The binder covers an exposed strand of the FMN-dependent NADPH-azoreductase from Staphylococcus, along with the helices on either side. It is a 66-residue minibinder that pairs its first strand with that target strand and lays its second helix against the target's C-terminal helix.

Target sequence: MYDEIYDFPLFHSGIEYEDYPKIIKEYIAKLDKSDHIVMAIPEYIRGVPATLKNAIEWLLASNILYKKPVSFKVSSARGDACYDNLITFLKFLNPKLHEDGMLLLSGGKRLRDENGQFFYTETNNKLQNFVQHLEQN

Starting binder: MSARERLLRLLRRYPPRGKRIAAIVLDPGDRQFFWVLSQLARRGIDLEDIASERFARNAERYVREN

Predicted structure:
């Protein structure tokens, strides 16, 4: 089943859960049954992409993020504003956030080693710690 | 078969170990995150994705380059 957040209708607060669109109920169910949620997002106009913000707003009426492990990677050369805003938005929903699960990385250029992996030493270490965090938590 | 379904089959070639991660991917060209997903799959993590078809097509291209 194809499940893309850019196909979501716009959120508005007047909708009761029983009237949520099917695509939204399916999205909430997938998040609810996961042990960990991970997001990989670009920065758009110094902020969180509108499609992701809309997807987060659909979660306002539920407790599905309460104490749920949530991690993210913001890809931008200058994504600090997006990074900080995403933390602010997520904290409103009381998820479990961890330092190793909140990455701000340049997504543009990389070097490959002889095995085809990224060769930015610090970036590679951060990505390895990120994977370890996702596996363990 | 959609590109998303093909990507999931590629990532799930390892037996799952019960942990389930939902992945939301908004940058279809994020090779760093494709590497993350591949590492999780190798560690037996069951990926319940909310990924775009465009990301899945790019991931298939990344596999062919290796």
């Amino acid at each position: 089943m194809y499940d893309e957040i850019y196909d979501f209708p716009l959120f508005h607060s007047g909708i009761e859960y029983e009237d949520y669109p099917k695509i939204i109920k399916e999205y909430i169910a997938k998040l609810d049954k996961s042990d960990h949620i991970v997001m990989a997002i670009p920065e758009y106009i110094r902020g969180v992409p509108a499609t992701l913000k809309n997807a987060i707003e659909w979660l306002l009426a539920s407790n599905i993020l309460y104490k749920k492990p949530v991690s993210f990677k913001v890809s931008s050369a200058r994504g600090d504003a997006c990074y900080d805003n995403l933390i602010t938005f997520l904290k409103f929903l009381n998820p479990k956030l961890h330092e190793d699960g909140m990455l701000l990385l340049s997504g543009g250029k990389r070097l490959r080693d002889e095995n085809g992996q990224f060769f930015y030493t610090e970036t590679n270490n951060k990505l390895q710690n990120f994977v370890q965090h996702l596996e363990q938590n | 078969m959609s590109a998303r379904e093909r990507l999931l089959r590629l990532l799930r070639r390892y037996p799952p170990r019960g942990k389930r991660i939902a992945a939301i991917v908004l940058d279809p060209g994020d090779r760093q995150f494709f590497w993350v997903l591949s590492q999780l799959a190798r560690r037996g993590i069951d990926l319940e994705d909310i990924a775009s078809e465009r990301f899945a097509r790019n991931a298939e291209r990344y596999v062919r380059e290796n």

All structures and binding changes are computed, not measured, and reflect a model's judgment of each interface. Every replacement is in the binder, and each mutant is compared with the working design, the best one so far.

Per the model, D30A probably impairs recognition of the target. In the loop after the binder's first strand, D30 forms a salt bridge with target K73 and a hydrogen bond with target S75. Alanine can make neither, and binder Q32 also loses hold of the lysine. Binder D27 takes over the salt bridge, apparently without making up the loss, so D30 stays.

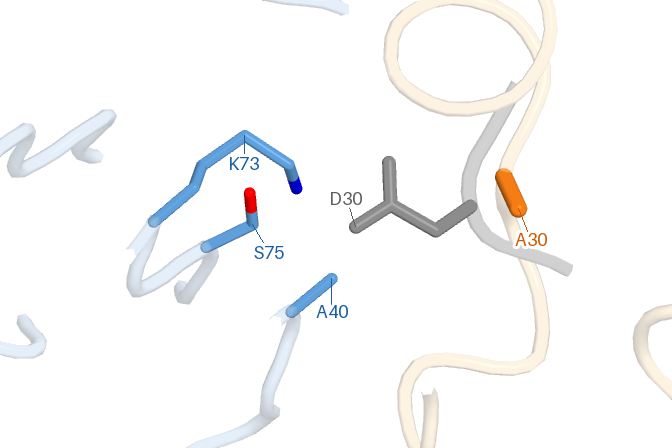
D30A beside target A40, K73 and S75, with the old side chain gray, the new one orange and target residues blue. Each close-up shows one of several predicted models, with close polar atoms joined by dashes; a bond that most other predictions lack is treated as absent in the text.

Predicted binding after V25W remains comparable. Valine at this first-strand position only grazes target A40, and the much larger tryptophan does no more, which suggests that its bulk adds little to the interface. The replacement is not kept.

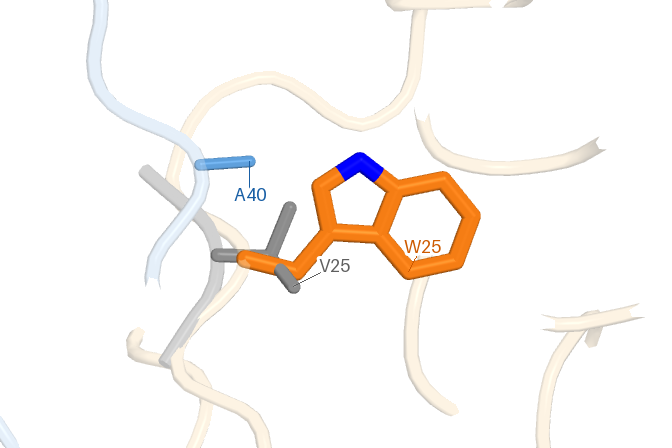
V25W beside target A40.

As a variant of the working design, K19R is predicted to be a stronger binder. At the start of the first strand, lysine rests against target D35 and E135 and hydrogen-bonds to the backbone of target L134 and E135. Arginine keeps these contacts and also reaches target N137, plausibly because its guanidinium offers more donors. Binder R17 gains a salt bridge with target E135 as well. K19R is carried forward.

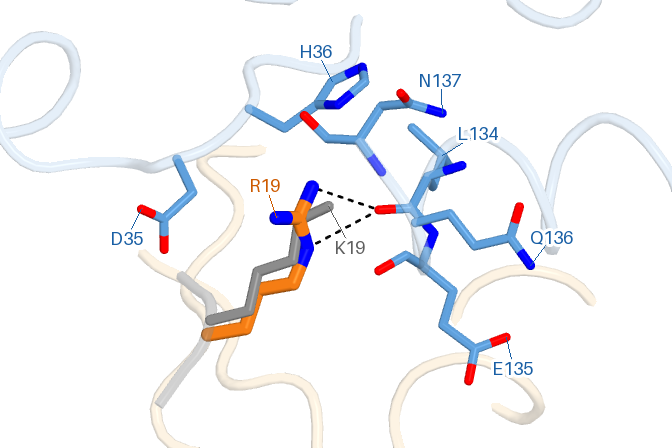
K19R with target D35, H36 and L134 through N137.

V36M is expected to make the binder bind far worse. Valine in the second helix sits against target F130 and V131, and methionine meets the same pair, but binder D30 and Q32 lose their hydrogen bonds to target S75 and K73, respectively. The longer side chain may fit a snug site poorly and shift the helix. V36 stays.

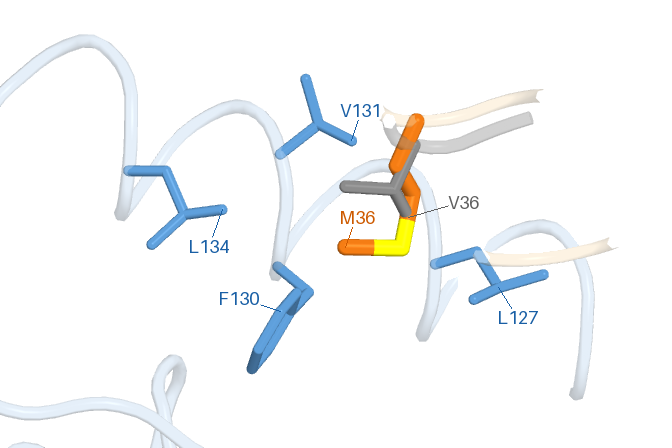
V36M with target L127, F130, V131 and L134.

The model suggests that A23V+Q39L impairs recognition. In the first strand, valine presses on target V38, which alanine hardly reaches; in the second helix, leucine meets target V131 as glutamine does. Elsewhere, the salt bridge from binder R17 to target E135 disappears. Neither replacement can be blamed alone, and both are dropped.

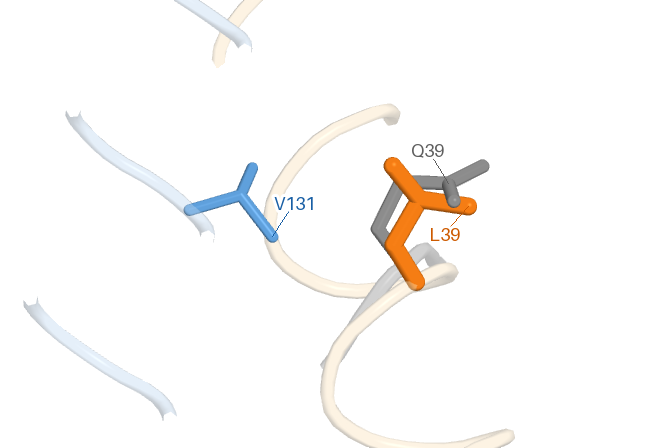
Q39L beside target V131.

Modelled binding deteriorates after L26A. From the loop just past the first strand, leucine nestles among target I5, Y6, I41, P49 and L52. Alanine keeps the backbone pairing with target A40 and adds a hydrogen bond from its backbone to target Y6, but gives up all that packing. Leaving the hydrophobic pocket unfilled is the likely cost, and L26 is retained.

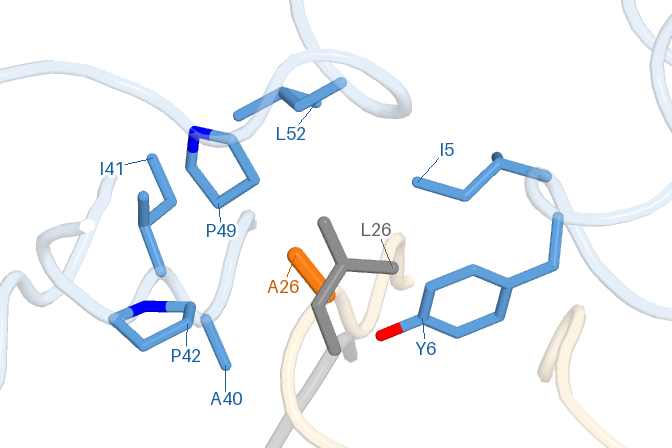
L26A with target I5, Y6, I41, P49 and L52.

The A22Y mutant is computed to be a weaker binder than the working design. This first-strand position pairs through its backbone with target H36 and V38. Tyrosine preserves the pairing and adds contacts with target Y27, K30 and L31, yet binder D30 and Q32 lose hydrogen bonds farther along. Accommodating the ring may unseat the binder slightly, and alanine stays.

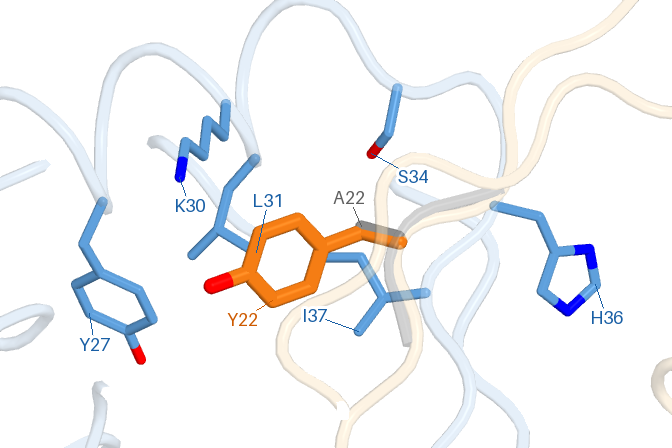
A22Y with target Y27, K30, L31 and H36.

E53G makes the binder bind worse in the prediction. In the third helix, E53 hydrogen-bonds through its backbone to target D3, whereas glycine holds no lasting contact. Since that bond does not use the side chain, glycine's flexibility may be loosening the helix that positions it. The working design keeps E53.

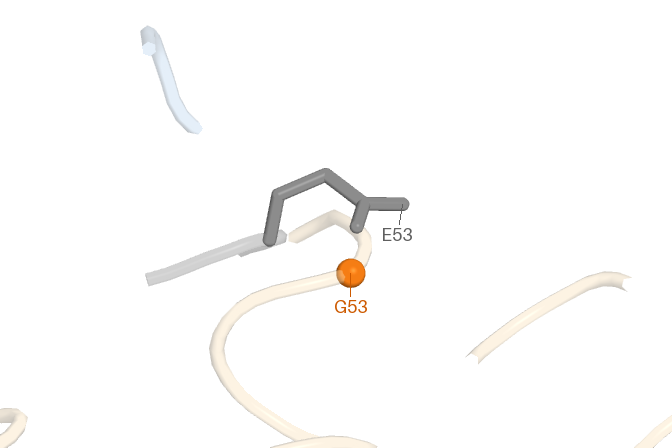
E53G, with the old binder laid onto the new pose.

Per the model, F33Y+V36S probably impairs recognition severely. In the second helix, F33 covers target V38 and A40, and V36 covers target F130 and V131. The mutant cannot be placed reliably on the target, so its contacts are unknown. Burying hydroxyl groups against this nonpolar surface is plausibly costly, though the two effects cannot be separated. Neither replacement is kept.

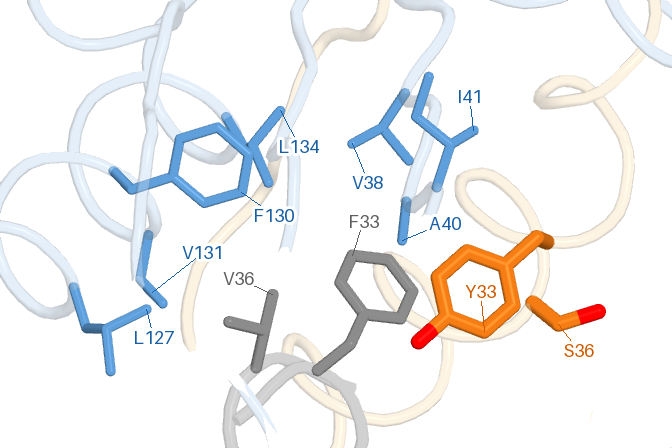
F33Y+V36S laid onto the earlier design's pose, with target V38, A40, F130 and V131.

Predicted binding improves after V25A. In the working design, this strand valine now lies against target A40, which alanine only brushes. Binder R4 gains a salt bridge with target E4, while binder R19 and D30 each lose a hydrogen bond. These mixed changes do not explain the gain, and simple crowding is doubtful because tryptophan was tolerated here. V25A joins the working design.

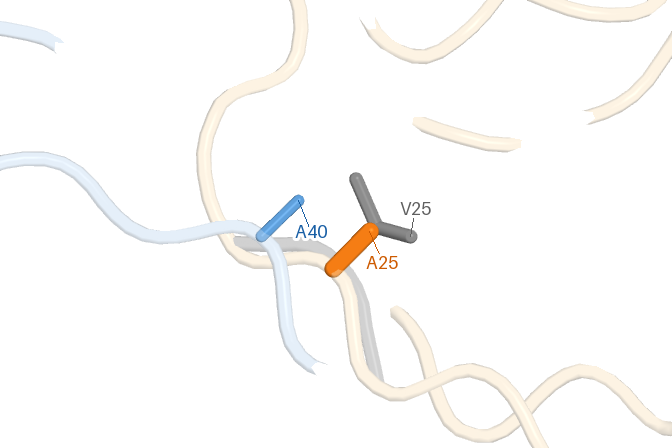
V25A beside target A40.

As a variant of this working design, Q32F is predicted to be a weaker binder. Early in the second helix, glutamine hydrogen-bonds to target K73 and S75 and touches target L111 and L127. Phenylalanine spreads over more of the target, including L105, K109, R110 and T123, but cannot form those bonds. The wider packing seems a poor trade for the polar amide, so Q32 stays.

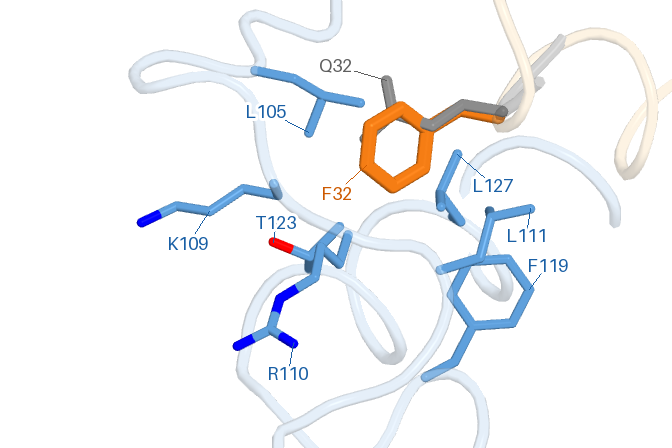
Q32F with target L105, K109, R110, L111, T123 and L127.

With R17N, the binder is expected to bind much as before. Arginine, in the loop before the first strand, forms a salt bridge with target E135; the shorter, neutral asparagine finds no regular partner. The bridge appears dispensable, perhaps because binder R43 also pairs with that glutamate. The working design is unchanged.

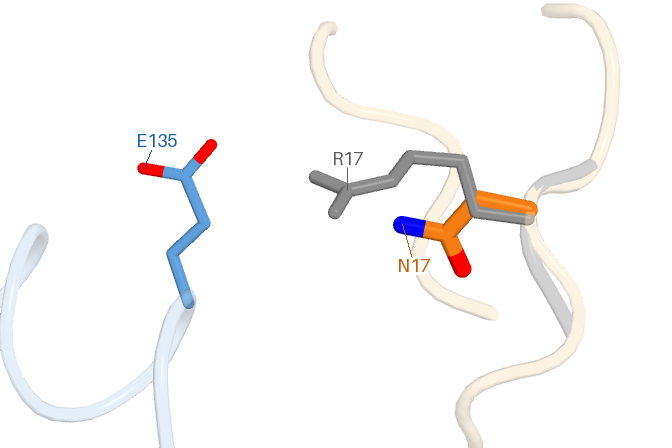
R17N beside target E135.

According to the model, R19K+D49V probably enhances recognition. The restored first-strand lysine keeps arginine's hydrogen bonds to the backbone of target L134 and E135 and also leans on the latter. In the second strand, aspartate skims target E4 and K30, and valine skims only E4. Removing a negative charge near that glutamate may help, and the backbone of binder A51 now bonds to it. Neither replacement is tested alone in this background, so the credit goes to the pair, and both are carried forward.

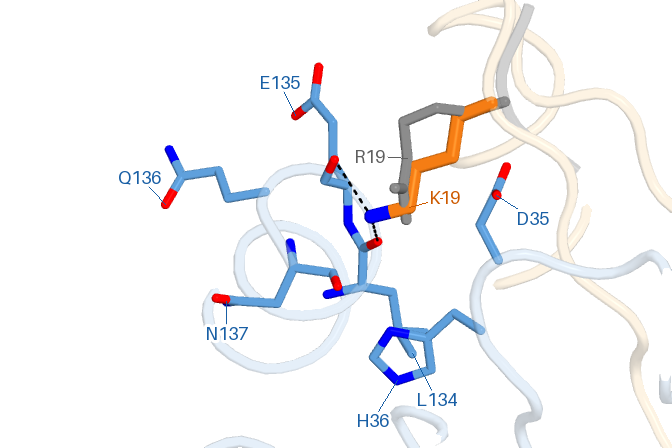
R19K with target D35, H36 and L134 through N137.

Computed binding after R20S+R43Y remains comparable. Serine preserves the first strand's backbone pairing with target D35 and H36 and adds side-chain hydrogen bonds to target K33 and D35. In the second helix, tyrosine still touches target E135 but loses arginine's salt bridge to it and the contact with target V131. Gains and losses may cancel, and the pair is not adopted.

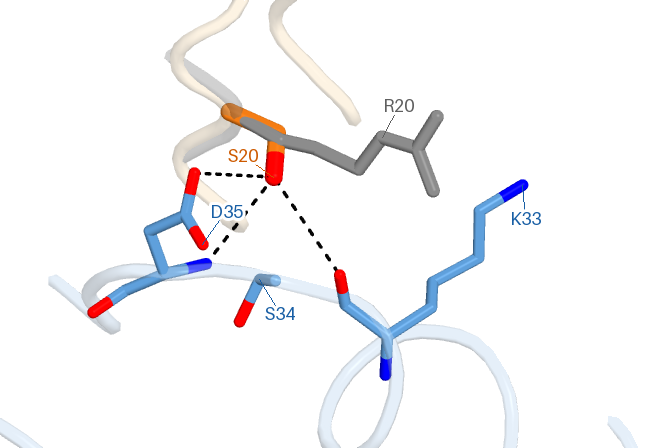
R20S with target K33, S34 and D35.

R54K is predicted to be about as effective a binder as the working design. Arginine and lysine at this third-helix position both make only glancing contact with target D3. Keeping the charge at a peripheral site presumably changes little, and R54 stays.

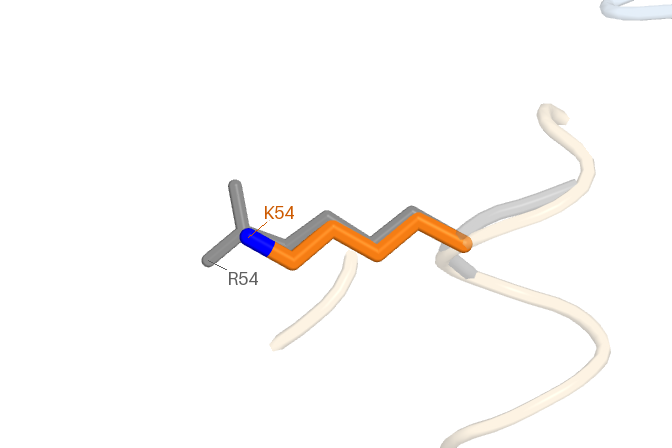
Close-up of R54K.

L40P is expected to make the binder bind worse. Leucine in the second helix lies against target L134; proline loses that contact and scarcely reaches target E135, while binder R43 comes off target V131. Proline lacks the amide hydrogen a helix relies on, so distortion probably adds to the lost packing. L40 is retained.

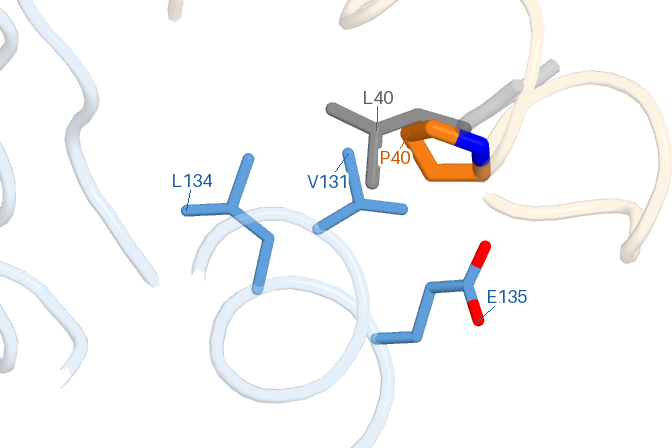
L40P with target V131, L134 and E135.

The best design overall is V25A+D49V relative to the start, with binder position 19 back at lysine. It is predicted to bind far better than the starting binder, and its interface is modelled with confidence.

Final binder: MSARERLLRLLRRYPPRGKRIAAIALDPGDRQFFWVLSQLARRGIDLEVIASERFARNAERYVREN

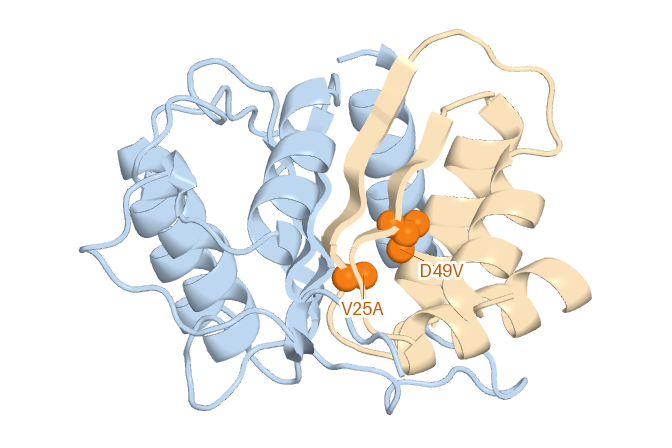
The final complex, with the target pale blue, the binder pale orange and side chains that differ from the start as orange spheres.

The predictions favor a binder whose positions 20, 22, 24 and 26 pair backbone to backbone with the target from D35 to A40. Along that stretch they prefer alanine at binder 22 and 25, and a large aliphatic side chain at binder 26 for the pocket formed by target I5, I41, P49 and L52. The second helix should present a nonpolar face, with binder F33 over target V38 and A40, and binder W35, V36 and L40 along target L127, V131 and L134. Compact valine is the preferred fit at binder 36.

Near target K73 and S75, the predictions favor polar partners: an acid at binder 30 and glutamine at binder 32. Lysine or arginine at binder 19 holds the end of the target's last helix, and valine at binder 49 is favored together with the lysine, while binder 17 and 54 tolerate the replacements tried. The changes to avoid in the binder are aromatic rings at 22 or 32, alanine at 26 or 30, methionine at 36, helix breakers at 40 or 53, and the pairs A23V+Q39L and F33Y+V36S.